Engineer: The target is Bm9891, from Onchocercidae: MLYVRKRDEQIYTPLHIIPPSLTGFIQAVVEKFGVESDKISGLFKQCTKGVTVKLDDDMLKHYCNEDTFIIDIEQAQDDPSCCTVTLIELPPTHFSQAT

The starting nanobody, numbered sequentially: QVQLVETGGGLVQPGGSLKLSCAASGSTSSLDVMGWYRQAPGKQRELVATMLGGIILRSEDSVKGRFTISRDNAKNTVYLQMNSLKPEDTAVYYCNAKDLGTPHGHYWGQGTQVTVSS

A model of the two together, with the target as the first chain:
Amino acid sequence: MLYVRKRDEQIYTPLHIIPPSLTGFIQAVVEKFGVESDKISGLFKQCTKGVTVKLDDDMLKHYCNEDTFIIDIEQAQDDPSCCTVTLIELPPTHFSQAT
Amino acid sequence: QVQLVETGGGLVQPGGSLKLSCAASGSTSSLDVMGWYRQAPGKQRELVATMLGGIILRSEDSVKGRFTISRDNAKNTVYLQMNSLKPEDTAVYYCNAKDLGTPHGHYWGQGTQVTVSS
């Protein structure tokens, strides 16, 4: 289980990813946010330094330990009938302790 | 670049069977989603079935029990076994693949014609 919020929301919502995999993630996003599975054309994670990487099964196994993200569901630029889903990593509240 | 090549289309009588194949080639290291769409004359392209890895992600109700999607991930190849074919299955069948790790990783084949006619 991980926690997500949209950028303009303050309260996080649990996302139950069962199994902890890309398939489970897609199903959870479909159910929570009402997108269609065949309309998802990209799955990404954005790190705190702005690097964007592909989501994979191993990341999802790791993140399903109550980690928190902003979830960004955006229309794909190449195909407006599709969307991309990005988990955006937030700086920790104690970021100043990482010198 | 990824290129998708469909094979196995053709003319078949009602109640007949065909097996479509779609092989992906090119520089991609991984295609996450592969599947089949179809477009009948004068209609919009519609989903038939898709797989993520080895798992069926979606299959349309109108083809359930008659069409079976399968995949060989090692060969980057997806198949569609079509049984009990009906005239309404007549369409161009398009292979589709997505690399979910790139913003432009959405690919279409040129299509293969399936015609069900007596």

Analyst: Every structure and outcome here is a computed prediction, with no measurement behind it.

Engineer: Is D32T predicted to be an improvement or a regression in binding?

Analyst: A large regression. The binder's D32, in CDR1, forms a salt bridge with target K54. With neutral threonine there, no reliable complex emerges, which suggests the charge pairing matters.

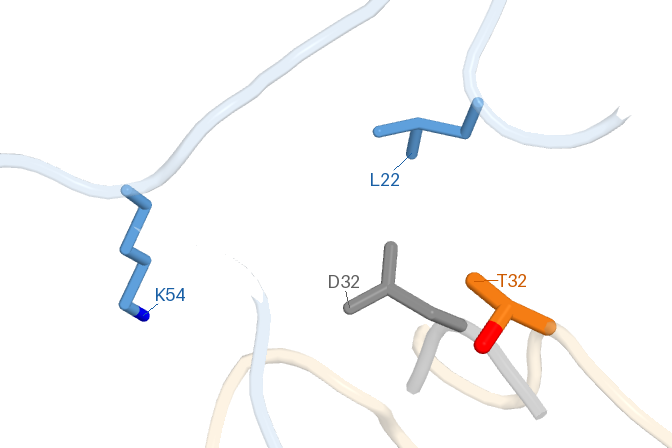
D32T near target L22 and K54, with the old side chain gray, the new one orange and target residues blue. Only one of the repeated predictions is pictured each time, with dashes for its possible hydrogen bonds; the text goes by what most predictions agree on, which may be fewer bonds.

Engineer: Do D32Y and T102F together hurt or help predicted binding?

Analyst: They hurt badly, leaving the binder's placement uncertain. Tyrosine also gives up the charge facing target K54, while phenylalanine adds bulk where CDR3's T102 only grazes target S41 and F44. The lost charge could be explanation enough.

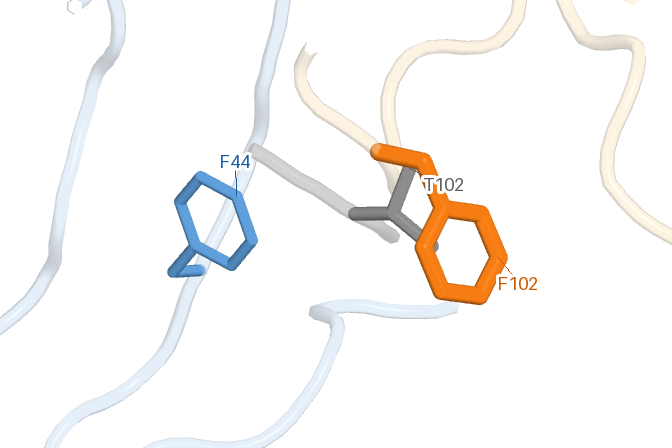
T102F beside target F44.

Engineer: Suppose I say D99N with L100S would impair recognition. True?

Analyst: True, and severely, as modelled. In CDR3, D99 lightly touches target S41 and K54. L100 rests against target S41, G42 and L43, hydrogen bonding to L43 backbone to backbone. No dependable arrangement survives; the lost charge, the lost hydrophobic bulk or both may be responsible.

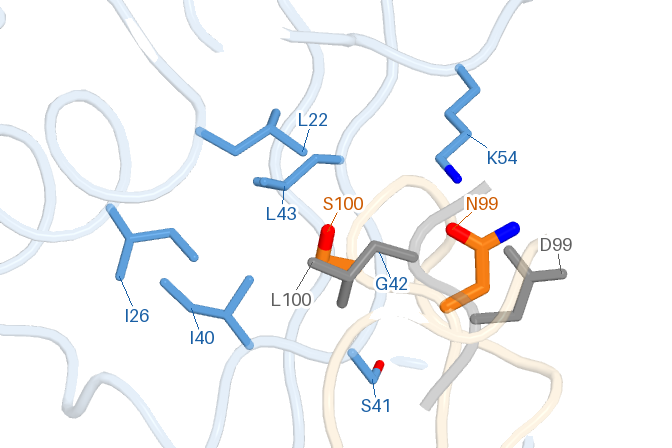
L100S and D99N overlaid on the earlier pose, near target S41, G42, L43 and K54.

Engineer: Does the design with L57M and R58M bind more tightly than the baseline?

Analyst: No, predicted binding is far weaker, with no clear docking position. In CDR2, L57 lies against target I26 and S37, and R58 forms a salt bridge with target D38. Methionine keeps the first position hydrophobic but uncharges the second, plausibly the greater cost.

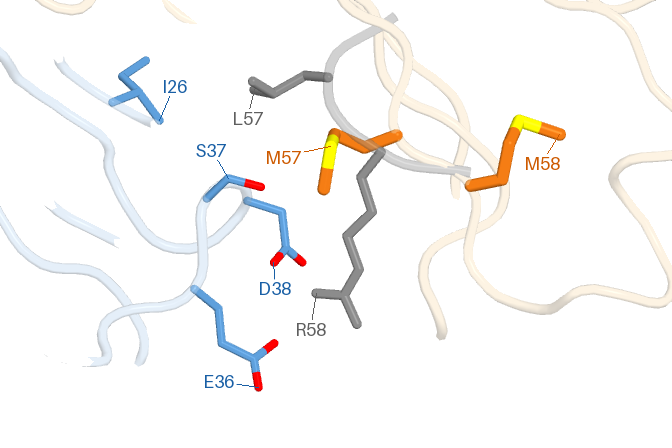
L57M and R58M overlaid on the earlier pose, near target I26, S37 and D38.

Engineer: Say we introduce L100F and H104S. Gain, loss or no real change?

Analyst: A predicted loss. F100 keeps leucine's contacts and also reaches target I26 and I40, while binder L52 picks up target T23 and binder K98 picks up I40. In CDR3, S104 still hydrogen bonds to target D78 but lacks histidine's packing against it, which may outweigh those additions.

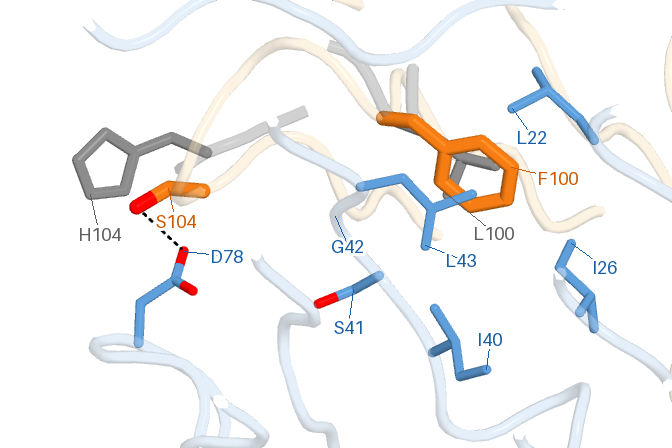
L100F and H104S with target I26, I40, L43 and D78.

Engineer: Is L52F with L100V an improvement or a regression?

Analyst: A steep predicted regression, without a trustworthy complex. CDR2's L52 sits against target L22, where phenylalanine may fit poorly. Valine shortens the side chain lying along target S41 to L43. I can't separate the effects.

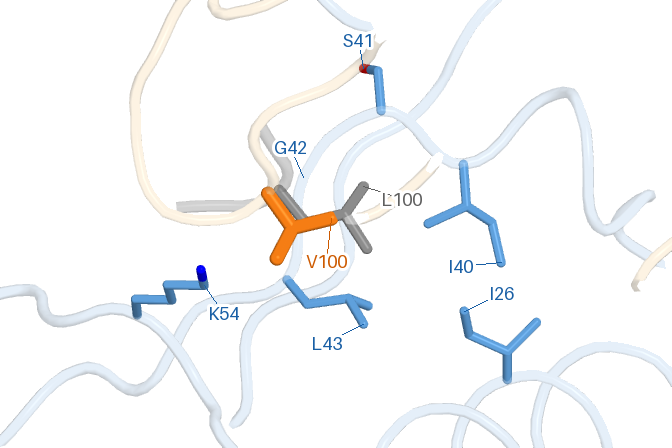
L100V overlaid on the earlier pose, near target S41, G42 and L43.

Engineer: Do L52Y and T102L hurt or help?

Analyst: They hurt predicted binding greatly, and the docking is unresolved. Another aromatic ring replaces the leucine against target L22, so crowding is possible. However, making position 102 hydrophobic beside target S41 and F44 could also contribute.

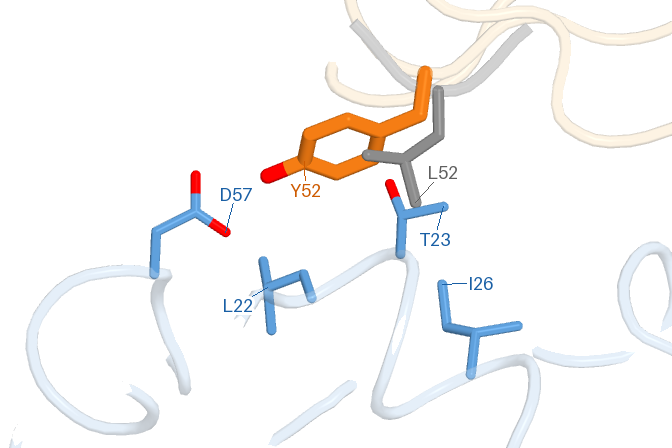
L52Y near target L22, T23 and I26.

Engineer: Would H106N impair recognition?

Analyst: No, predicted recognition improves. CDR3's H106 only brushes target D79 and C82, whereas asparagine hydrogen bonds to D79. Its amide is a good donor for a carboxylate, which likely explains the gain. This becomes the baseline.

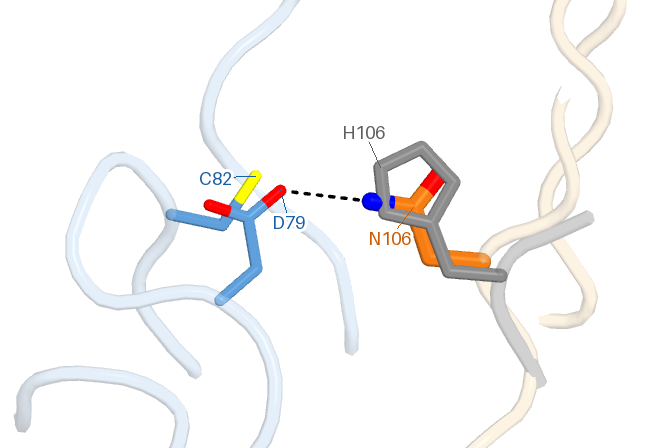
H106N beside target D79 and C82.

Engineer: Does adding D32V and T102F make binding tighter?

Analyst: No, it is predicted to be much weaker, with no settled placement. Valine cannot form a salt bridge with target K54. Phenylalanine near target F44 again comes with the loss of D32, so its own effect remains unknown.

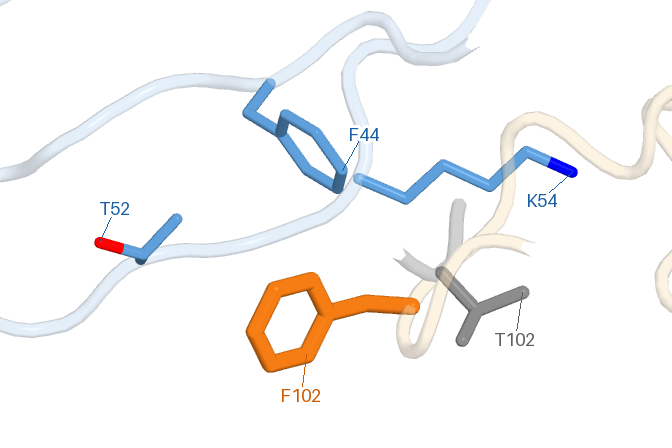
T102F overlaid on the earlier pose, near target F44, T52 and K54.

Engineer: Say we try L52V and D99E. Gain, loss or no real change?

Analyst: A large predicted loss, and no credible complex. Valine has less reach toward target L22. Glutamate keeps the charge near target K54 but extends it farther. Both replacements look conservative, so length may matter at one or both positions.

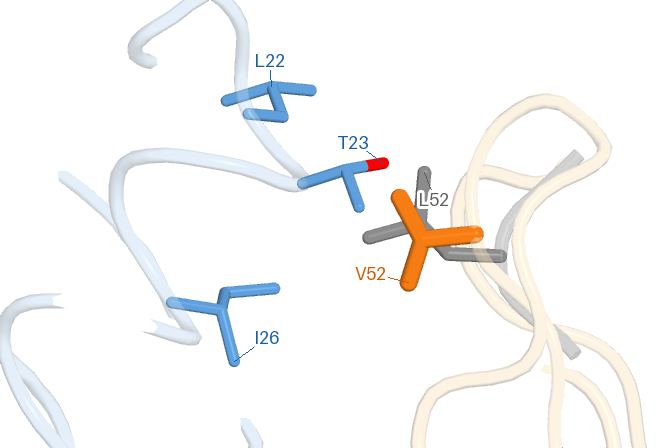
L52V near target L22, T23 and I26.

Engineer: Is I55T an improvement or a regression?

Analyst: Neither; it is predicted to perform on par. This CDR2 position only skims target T23 with either side chain, so the added polarity probably has little to disturb. The baseline keeps I55.

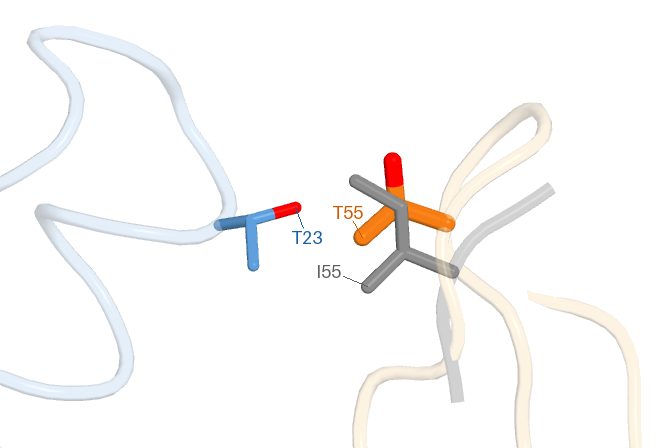
I55T beside target T23.

Engineer: Do I55V and D99L hurt or help?

Analyst: They hurt heavily in the prediction, which finds no convincing fit. Since position 55 tolerates threonine near target T23, I suspect D99L, which puts a hydrocarbon in place of an acid near positively charged target K54.

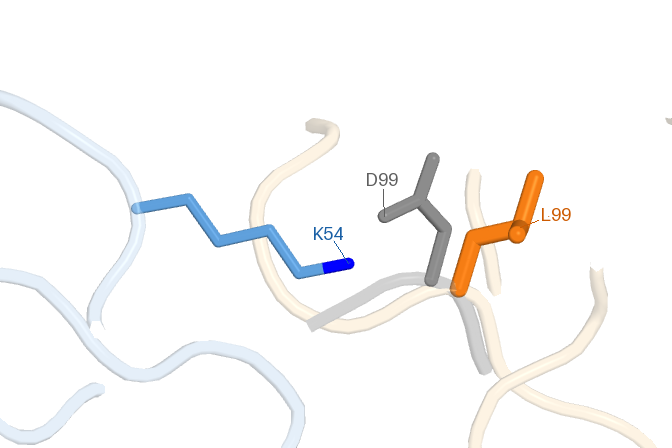
D99L beside target K54.

Engineer: L52V with K98Y would impair recognition. True?

Analyst: True, the predicted impairment is severe and the orientation uncertain. CDR3's K98 hydrogen bonds to the backbone of target D38 and lies against I40 and S41. A rigid tyrosine may not reproduce that, though shortening L52 beside target L22 is also suspect.

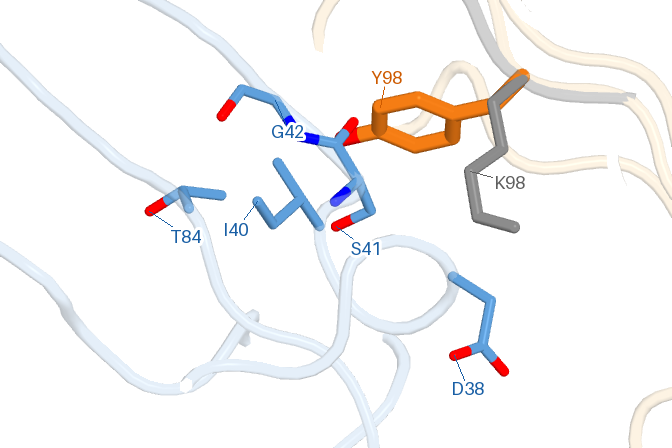
K98Y overlaid on the earlier pose, near target D38, I40 and S41.

Engineer: Does the design with V33T and R58K bind more tightly?

Analyst: Yes, according to the prediction, and both carry forward into the baseline. Lysine preserves arginine's salt bridge with target D38, while CDR1's position 33 has no consistent target contact before or after. The contacts don't explain the gain or show which replacement supplies it.

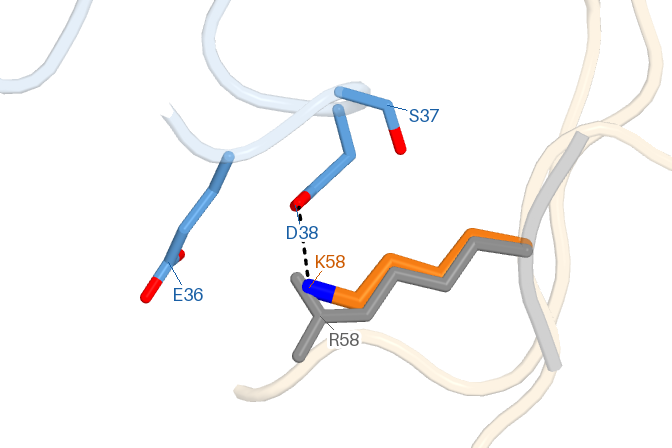
R58K near target E36, S37 and D38.

Engineer: Say we make T102S. Gain, loss or no real change?

Analyst: No real predicted change, so the baseline stands. Serine touches target S41 and F44 as lightly as threonine does, suggesting the methyl group contributes little.

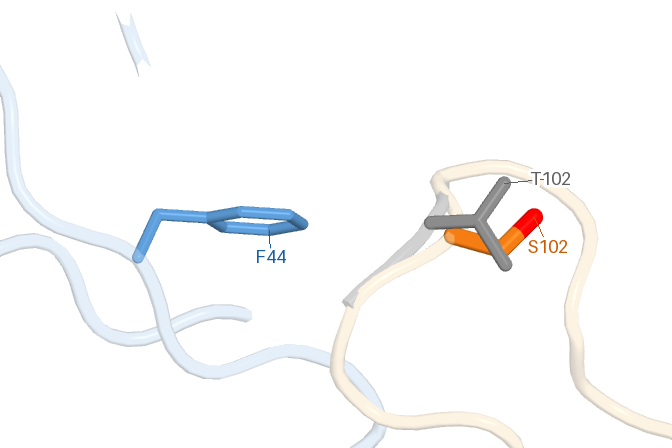
T102S beside target F44.

Engineer: Is D32G with L52D an improvement or a regression?

Analyst: A major predicted regression, with no well-defined complex. Glycine removes the partner for target K54, and aspartate brings a charge toward hydrophobic target L22. Either mismatch could be costly.

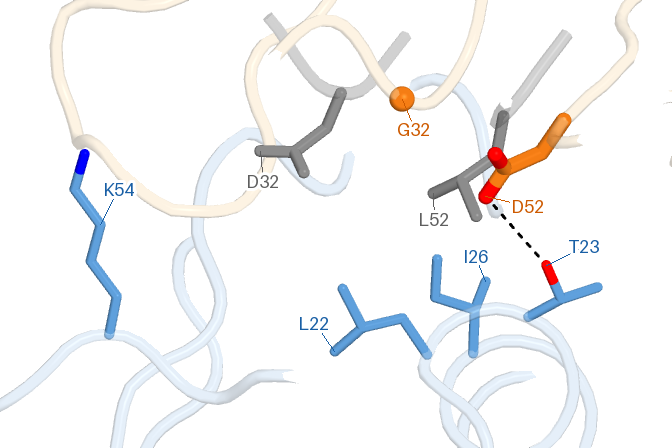
L52D and D32G with target L22, T23, I26 and K54.

Engineer: Do L52V and K98R hurt or help?

Analyst: They hurt predicted binding greatly, although a complex still forms. V52 trades target L22 for packing and a backbone hydrogen bond with T23. R98 hydrogen bonds to the backbone of target D38 and I40 but loses the packing against S41. Binder S30 gains a backbone hydrogen bond to target K54, while the binder's framework Y37 loses its hydrogen bonding to D38. The new contacts apparently don't compensate.

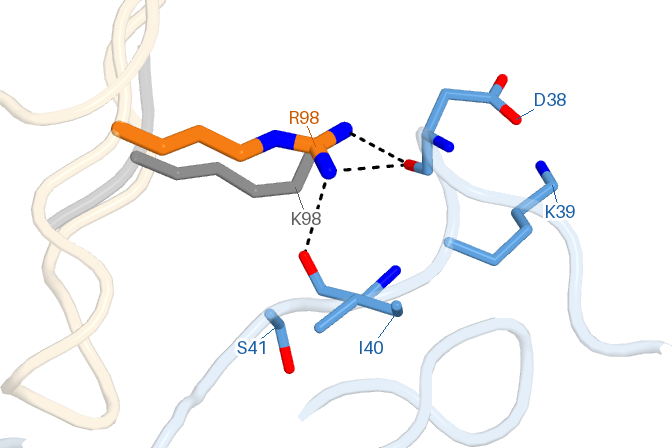
K98R near target D38, I40 and S41.

Engineer: Would L57S with G101W impair recognition?

Analyst: Yes, drastically in the prediction, leaving no reliable docking. Serine gives up leucine's hydrophobic bulk against target I26 and S37. CDR3's G101 just touches target F44 and K54, where tryptophan might crowd the surface or restrict the loop.

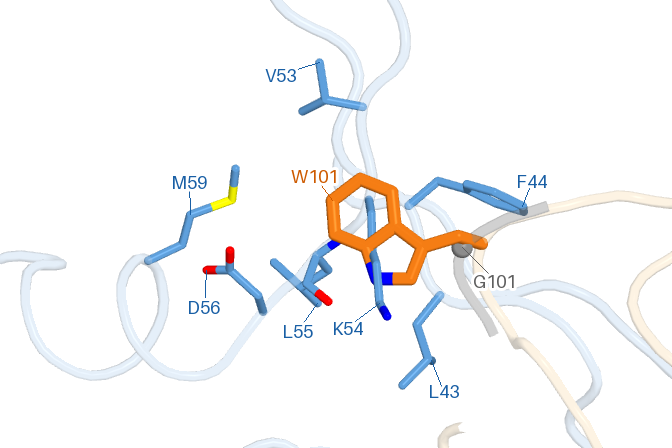
G101W overlaid on the earlier pose, near target L43, F44 and K54.

Engineer: Does the design with L100F and T102N bind more tightly?

Analyst: Yes, predicted binding is tighter, and both join the baseline. F100 keeps leucine's contacts, including the backbone bond to target L43, and extends to hydrophobic I26 and I40, while binder L57 loses touch with I26. N102 only brushes target S41. The ring's wider reach plausibly helps, hinting that H104S caused the earlier loss, but neither design isolates L100F.

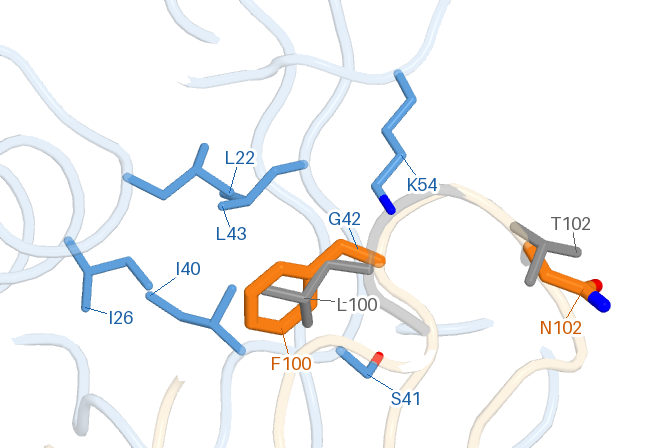
L100F and T102N with target I26, I40, S41, G42 and L43.

Engineer: Which design is best overall?

Analyst: That last one, carrying V33T, R58K, L100F, T102N and H106N. Its modelled interface is confident, and its predicted binding is far better than the starting design's.

Its sequence is: QVQLVETGGGLVQPGGSLKLSCAASGSTSSLDTMGWYRQAPGKQRELVATMLGGIILKSEDSVKGRFTISRDNAKNTVYLQMNSLKPEDTAVYYCNAKDFGNPHGNYWGQGTQVTVSS

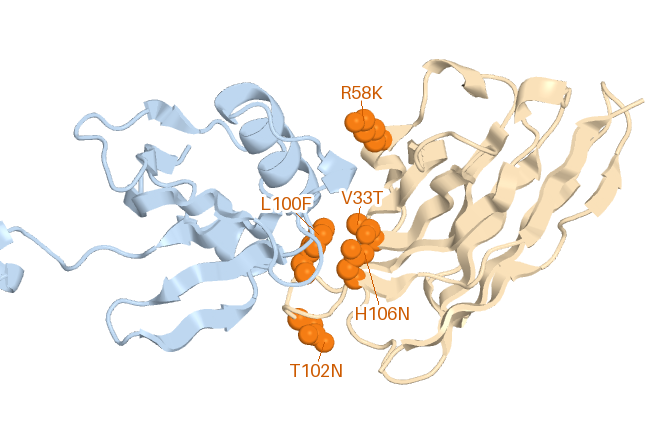
The whole final complex, with the target pale blue, the binder pale orange and side chains differing from the start as orange spheres.

Engineer: What does this target want from a binder?

Analyst: The predictions favor hydrophobic packing flanked by matched charges. Binder F100 covers target I26 and I40 through L43, with leucines at 52 against target L22 and T23 and at 57 against S37. Target K54 wants acidic partners: D32, and D99, which also forms a salt bridge in the final complex. Target D38 is held by a positive charge at binder 58 and hydrogen bonds from Y37 and K98. Binder H104 and N106 supply hydrogen bonds to target D78 and D79, while peripheral positions 55 and 102 tolerate small polar residues.

The predictions argue most directly against removing D32's charge. Designs that uncharge 58, shrink 100, enlarge 101 or replace L52, L57, K98, D99 or H104 also fare worse, but those replacements all come in pairs, so their individual costs remain uncertain.